Side-chain swaps in a nanobody against a SnoaL-like domain-containing protein

The target is a SnoaL-like domain-containing protein: MTASTLADQYFATWNAADADRRAELIASTWTADATFQDPSFEATGPDELNKLIGAAQQLFPGLSFVRVGNIDEHHGYLRWTWHLKAEGQEPVAGGTDIVILAADGKIQKLIGFHDFAPAH

The starting binder is a nanobody, numbered sequentially along its chain: QVQLQESGGGLVQPGGSLRLSCAASGYTTGFLYANWVRQAPGEGREWVSGIELFFGQRYYADSVKGRFTIARDNVKNTLYLLMDSLKSDDTAVYYCAREGLSDDGTIEIDYWGQGTQVTVSS

The two are predicted to dock like this:
Amino acid sequence: MTASTLADQYFATWNAADADRRAELIASTWTADATFQDPSFEATGPDELNKLIGAAQQLFPGLSFVRVGNIDEHHGYLRWTWHLKAEGQEPVAGGTDIVILAADGKIQKLIGFHDFAPAH
Amino acid sequence: QVQLQESGGGLVQPGGSLRLSCAASGYTTGFLYANWVRQAPGEGREWVSGIELFFGQRYYADSVKGRFTIARDNVKNTLYLLMDSLKSDDTAVYYCAREGLSDDGTIEIDYWGQGTQVTVSS
């Protein structure tokens, strides 16, 4: 699986409204024991990740997570940047993720940082 | 399920300051907002401030904007309310509460602490 295909599946997961569709995407994208950590949350395994993503979607109706720029890759690590935005609008949040791949090319660990966030 | 315990209330003079704390223990995944809500004697509950738990966006009721600051410490699992320029009509029991998505897709405040008394009197 290429880094671009993996990133596409990752962001499709964040933007998929149907929980069963998200579960399919998570199973194809993440290892069963994978972890997600950012400044605000952590999730371990597919069920926690699916619940976190579903909650995020309810907080930001009408917005999508969109990858911007290139994907950097070396030694099984990826780095990519994303924006949270509505179509045709300025982004309201953005972040950068560090992705650690398993031997099978799935995400084993993701460490997220926020570059900017919605105003108070 | 989450358990919430407030502390830091007390008696303070007008113009004074207090810091309230709310320690959370137990299961915390799945909540969307953490809130402070107050209830003055003989009154209904009044939402005071909230923090959106994904990006940390902060919200305030008009009555406290500019005087109160909500904050959190994710390592200690603790929510704070920093109250400055206190007035007599800020006298109330202050509750922390967690707000999440129910099974039917509605957002509700599902868990409440026991409350801490704040009294502003000369």

All structures and binding effects here are computed predictions that experiments would have to confirm.

Problem: Is the binder mutant F31→I/E52→D/I107→L predicted to bind worse than the starting design?

Solution: Yes, worse. Originally, binder F31 grazes target F41, binder E52 rests against target L59, and binder I107 has no stable partner. The mutant cannot be placed reliably on the target, and no single swap can be blamed. The start remains the parent sequence, the best design so far.

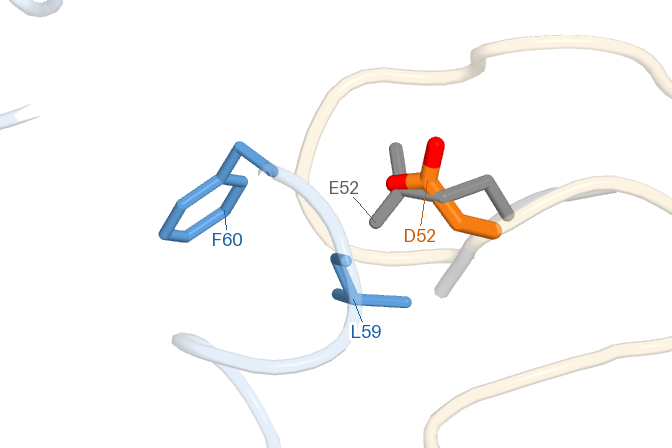
Binder E52→D near target L59 and F60, with the old side chain gray, the new one orange and target residues blue. Here and below, any dashes link polar atoms that lie close in one sampled model; the text counts only contacts that most of the models share.

Problem: True or false: T29→L/F54→L strengthens predicted binding.

Solution: False; it weakens. Binder T29 has no lasting contact, but F54, in CDR2, lies against target W14, F41, A56 and F60, and its backbone hydrogen-bonds to target S40. Leucine may fill that aromatic site less well, though the mutant has no trustworthy pose to confirm it.

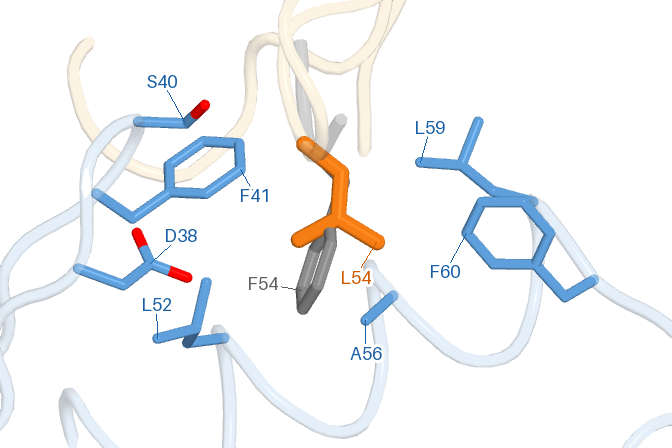
Binder F54→L amid target S40, F41, A56 and F60.

Problem: What is the predicted effect of T29→S on binding?

Solution: None. Serine finds a hydrogen bond to the backbone of target E42, which threonine lacks. Such a bond may only repay the cost of displacing water. The parent sequence stays.

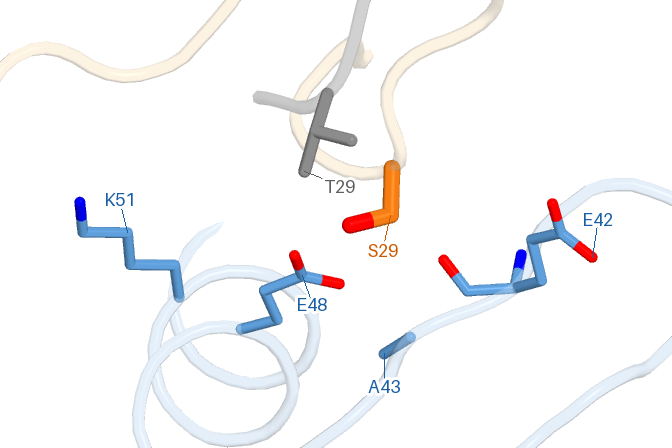
Binder T29→S near target E42, A43, E48 and K51.

Problem: After F31→I/L32→V, is the nanobody expected to be a worse binder than the parent sequence?

Solution: No, about the same. Binder position 31 only brushes target F41 with either side chain. Binder V32 keeps leucine's contact with target L59 but trades target A55 for F41. Other contacts come and go, suggesting an even exchange, and neither swap is kept here.

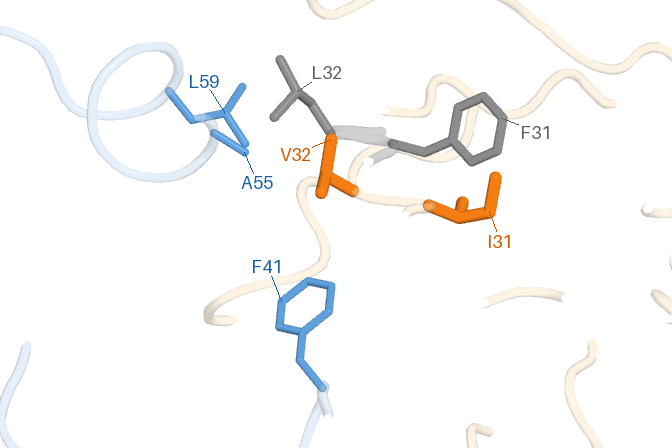
Binder F31→I/L32→V beside target F41, A55 and L59.

Problem: Is F31→I/A34→T harmful or helpful to modelled binding?

Solution: Harmful, apparently. Binder F31 hardly reaches the target, binder A34 makes no regular contact, and the mutant finds no convincing placement. Since F31→I is tolerated alongside L32→V, suspicion falls on the larger, polar threonine, but the contacts offer no explanation.

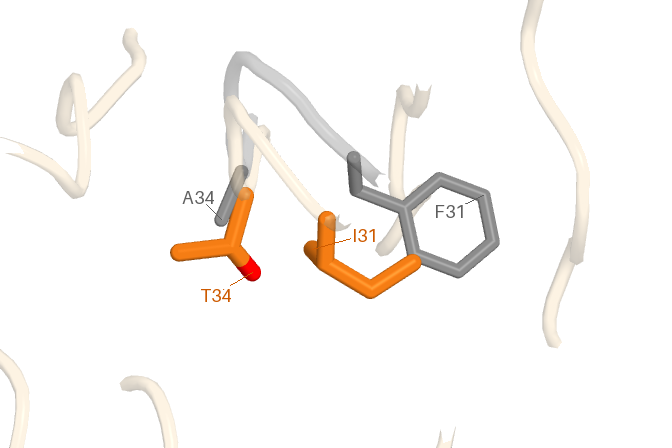
Binder F31→I/A34→T, with no target residue close enough to draw.

Problem: Is the G30→K mutant computed to bind worse than the parent sequence?

Solution: Yes, worse. Binder G30 has no consistent target contact, and the mutant's pose is uncertain. Glycine may permit a CDR1 shape that lysine resists, or the new positive charge may repel nearby target K51.

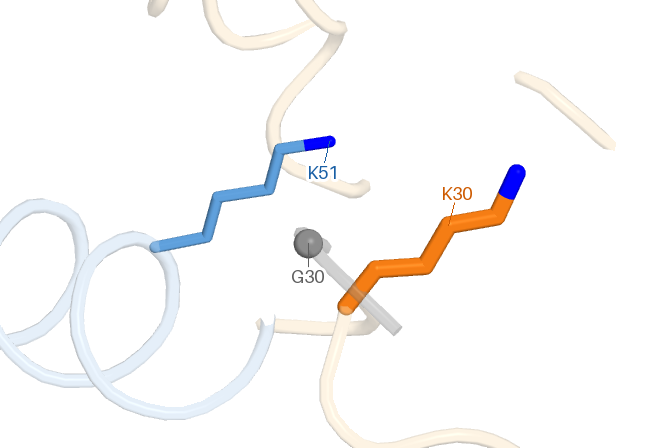
Binder G30→K near target K51.

Problem: True or false: L32→V/Q57→F/T106→L strengthens modelled binding.

Solution: True, it improves, and this mutant becomes the parent sequence. Binder Q57 touches target P118 and A119 and hydrogen-bonds to the latter's backbone. F57 gives up that bond and lays its ring against target F60, V92 and P118, a nonpolar patch that plausibly suits it better. Binder V32 again trades target A55 for F41, while binder L106 just reaches target Q58, where threonine has no steady contact. The ring is an attractive explanation, but the three swaps arrive together and none can take sole credit.

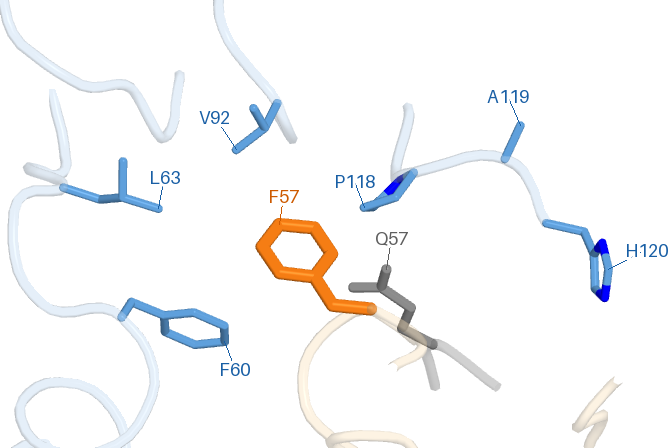
Binder Q57→F among target F60, V92, P118 and A119.

Problem: What verdict describes the predicted binding consequence of L106→Y/I107→Y?

Solution: Decline, and a large one. Binder L106 is marginal, but in the new parent sequence I107 nestles against target A55, Q58 and L59, with a backbone hydrogen bond to Q58. Two bulky tyrosines may not fit beside this helix, though the mutant gives no dependable pose to inspect.

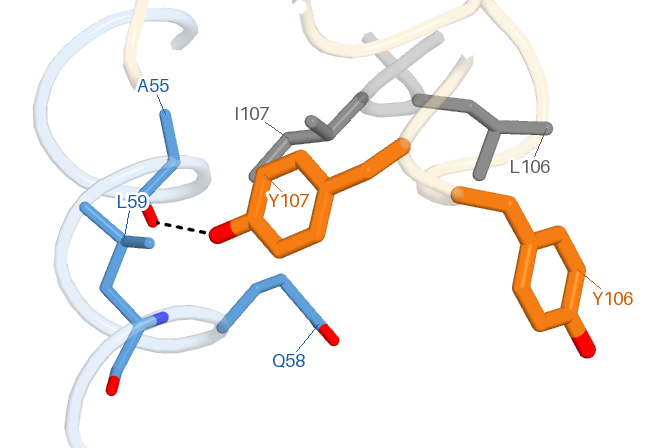
Binder L106→Y/I107→Y beside target A55, Q58 and L59.

Problem: After E52→L/F54→T, do we expect a worse binder than the parent sequence?

Solution: Yes, predicted binding is far worse. Binder E52 leans on target F60, and binder F54 is surrounded by target F41, L52, A55, A56, L59 and F60. The mutant has no settled placement. Small, polar threonine seems a poor filling for that greasy space, although losing the glutamate may also matter.

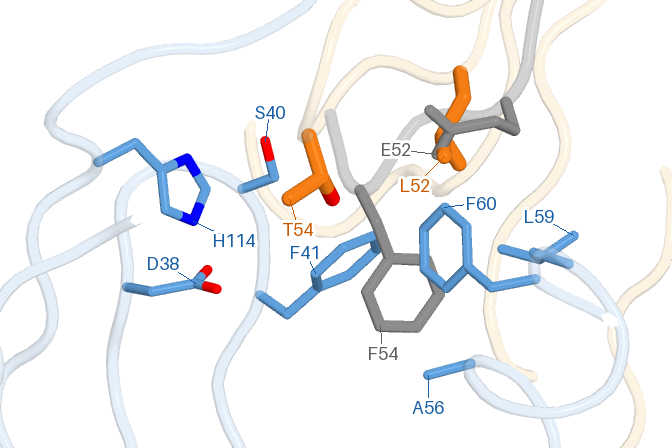
Binder E52→L/F54→T near target F41, A56, L59 and F60.

Problem: Is E52→D/F57→I predicted to be harmful or helpful?

Solution: Very harmful, apparently. Both original side chains touch target F60, and binder F57 also covers target V92 and P118. Shorter replacements may fall short of this surface, but that is inference, because the mutant cannot be positioned with confidence.

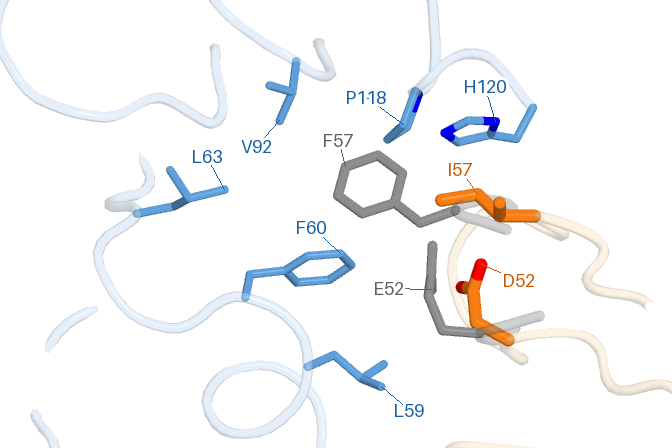
Binder E52→D/F57→I near target L59, F60, V92 and P118.

Problem: Is the L53→I/R58→P/I107→L mutant expected to bind worse than the parent sequence?

Solution: Yes, worse. Binder I53 keeps the backbone hydrogen bond to target S40 and adds contact with target F41. Binder P58 still meets target H120, and binder L107 holds target Q58 and L59 but loses A55. These modest shifts hardly explain the decline; proline might strain the binder's backbone next to F57.

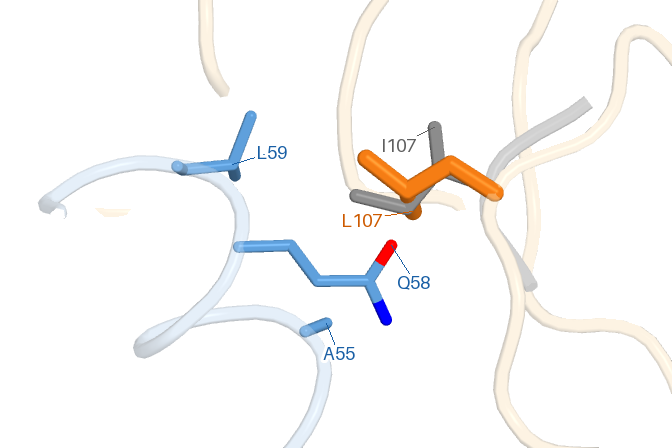
Binder I107→L beside target A55, Q58 and L59.

Problem: True or false: F54→I/I107→Q strengthens computed binding.

Solution: False; it becomes far weaker. Binder F54 and I107 both press on the target helix at A55 and L59. One swap removes an aromatic ring and the other puts a polar amide at a largely nonpolar contact. Either could be why no credible pose emerges.

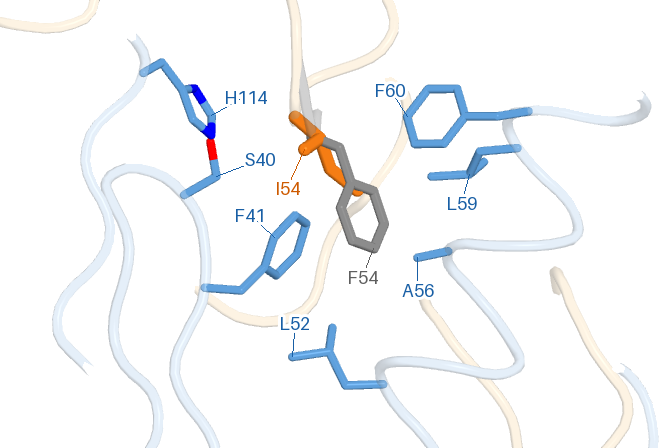
Binder F54→I amid target F41, L52, A56, L59 and F60.

Problem: What does Y33→A bring to predicted binding?

Solution: Improvement, and the swap joins the parent sequence. Binder Y33 only skims target L59, alanine makes no stable contact, and binder R58 loses touch with target H120. The contacts therefore do not explain the gain. Perhaps removing a bulky, underused ring lets the neighbouring loops settle.

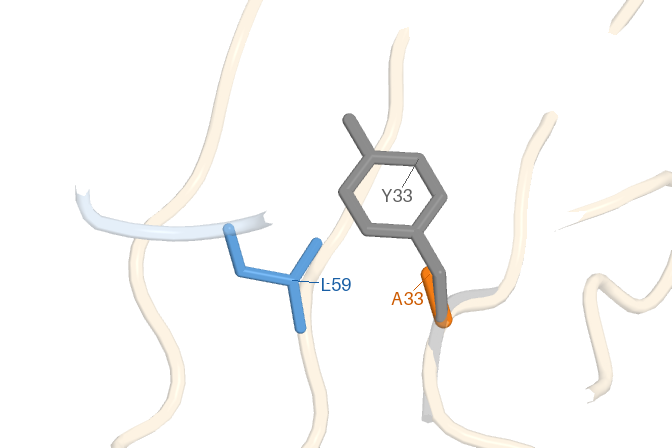
Binder Y33→A near target L59.

Problem: After I107→L alone, is the nanobody modelled as a worse binder than the parent sequence?

Solution: No, about the same. Leucine keeps isoleucine's contacts with target A55, Q58 and L59, including the backbone hydrogen bond, so either isomer seems to suit this surface. Elsewhere, binder R58 gains a hydrogen bond to target H120 while binder D103 loses one to target K51. The parent sequence is unchanged.

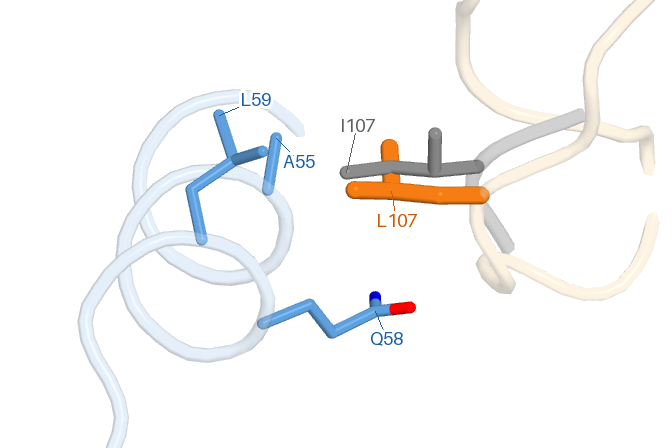
Binder I107→L against target A55, Q58 and L59.

Problem: Is F55→S harmful or helpful to expected binding?

Solution: Severely harmful, apparently. Binder F55 occupies a pocket lined by target F60, F65, W82, L84, A93, H114 and A117. With serine, no reliable complex is found, probably because a small hydroxyl group cannot replace a ring in so hydrophobic a cavity. Here the loss traces to a single swap.

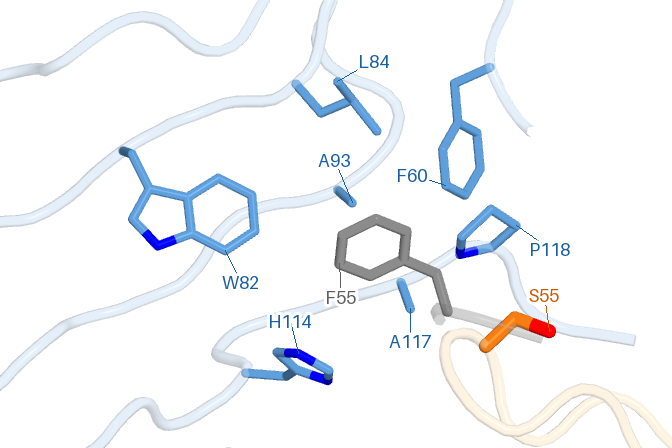
Binder F55→S among target F60, W82, L84, A93 and H114.

Problem: Is the L101→I/I107→L mutant predicted to bind worse than the parent sequence?

Solution: No, better, and both swaps are kept. Before and after, binder position 101 touches target K51 and A55, and binder position 107 touches target A55, Q58 and L59. Binder R58 regains target H120. Since I107→L alone is neutral, the gain points to L101→I, by itself or in partnership. The contacts reveal little, but isoleucine's branching may fit the helix more closely.

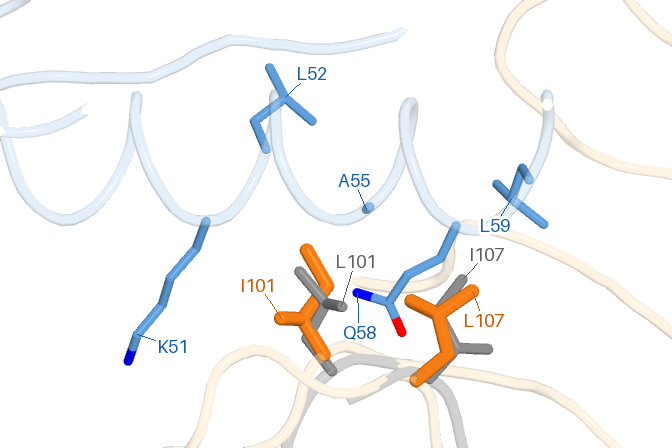
Binder L101→I/I107→L along target K51, A55, Q58 and L59.

The best design carries L32→V/Y33→A/Q57→F/L101→I/T106→L/I107→L. It is predicted to bind far better than the start, with moderate confidence in its modelled interface.

Its sequence is: QVQLQESGGGLVQPGGSLRLSCAASGYTTGFVAANWVRQAPGEGREWVSGIELFFGFRYYADSVKGRFTIARDNVKNTLYLLMDSLKSDDTAVYYCAREGISDDGLLEIDYWGQGTQVTVSS

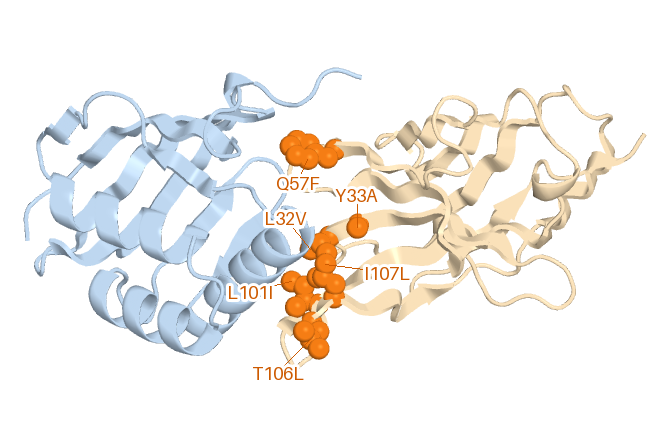
The whole final complex, with the target pale blue, the binder pale orange and side chains that differ from the start as orange spheres.

What does this target want from a binder? The predictions favor three phenylalanines in CDR2: F54 between target F41 and the helix bearing A56 and L59, F55 in the pocket around target W82 and L84, and F57 over target F60, V92 and P118. The evidence is cleanest for F55, since the others change only alongside further swaps. Along the target helix, the predictions favor branched aliphatic side chains at binder positions 32, 101 and 107, with a small alanine at 33. Backbone hydrogen bonds to target S40, K51 and Q58 accompany this packing.

They disfavor serine at binder position 55 and lysine in place of binder G30. With less certainty, because the swaps come in groups, they also advise against removing the binder's rings at 54 or 57, replacing E52, or introducing threonine at 34, proline at 58, or tyrosine or glutamine at 107.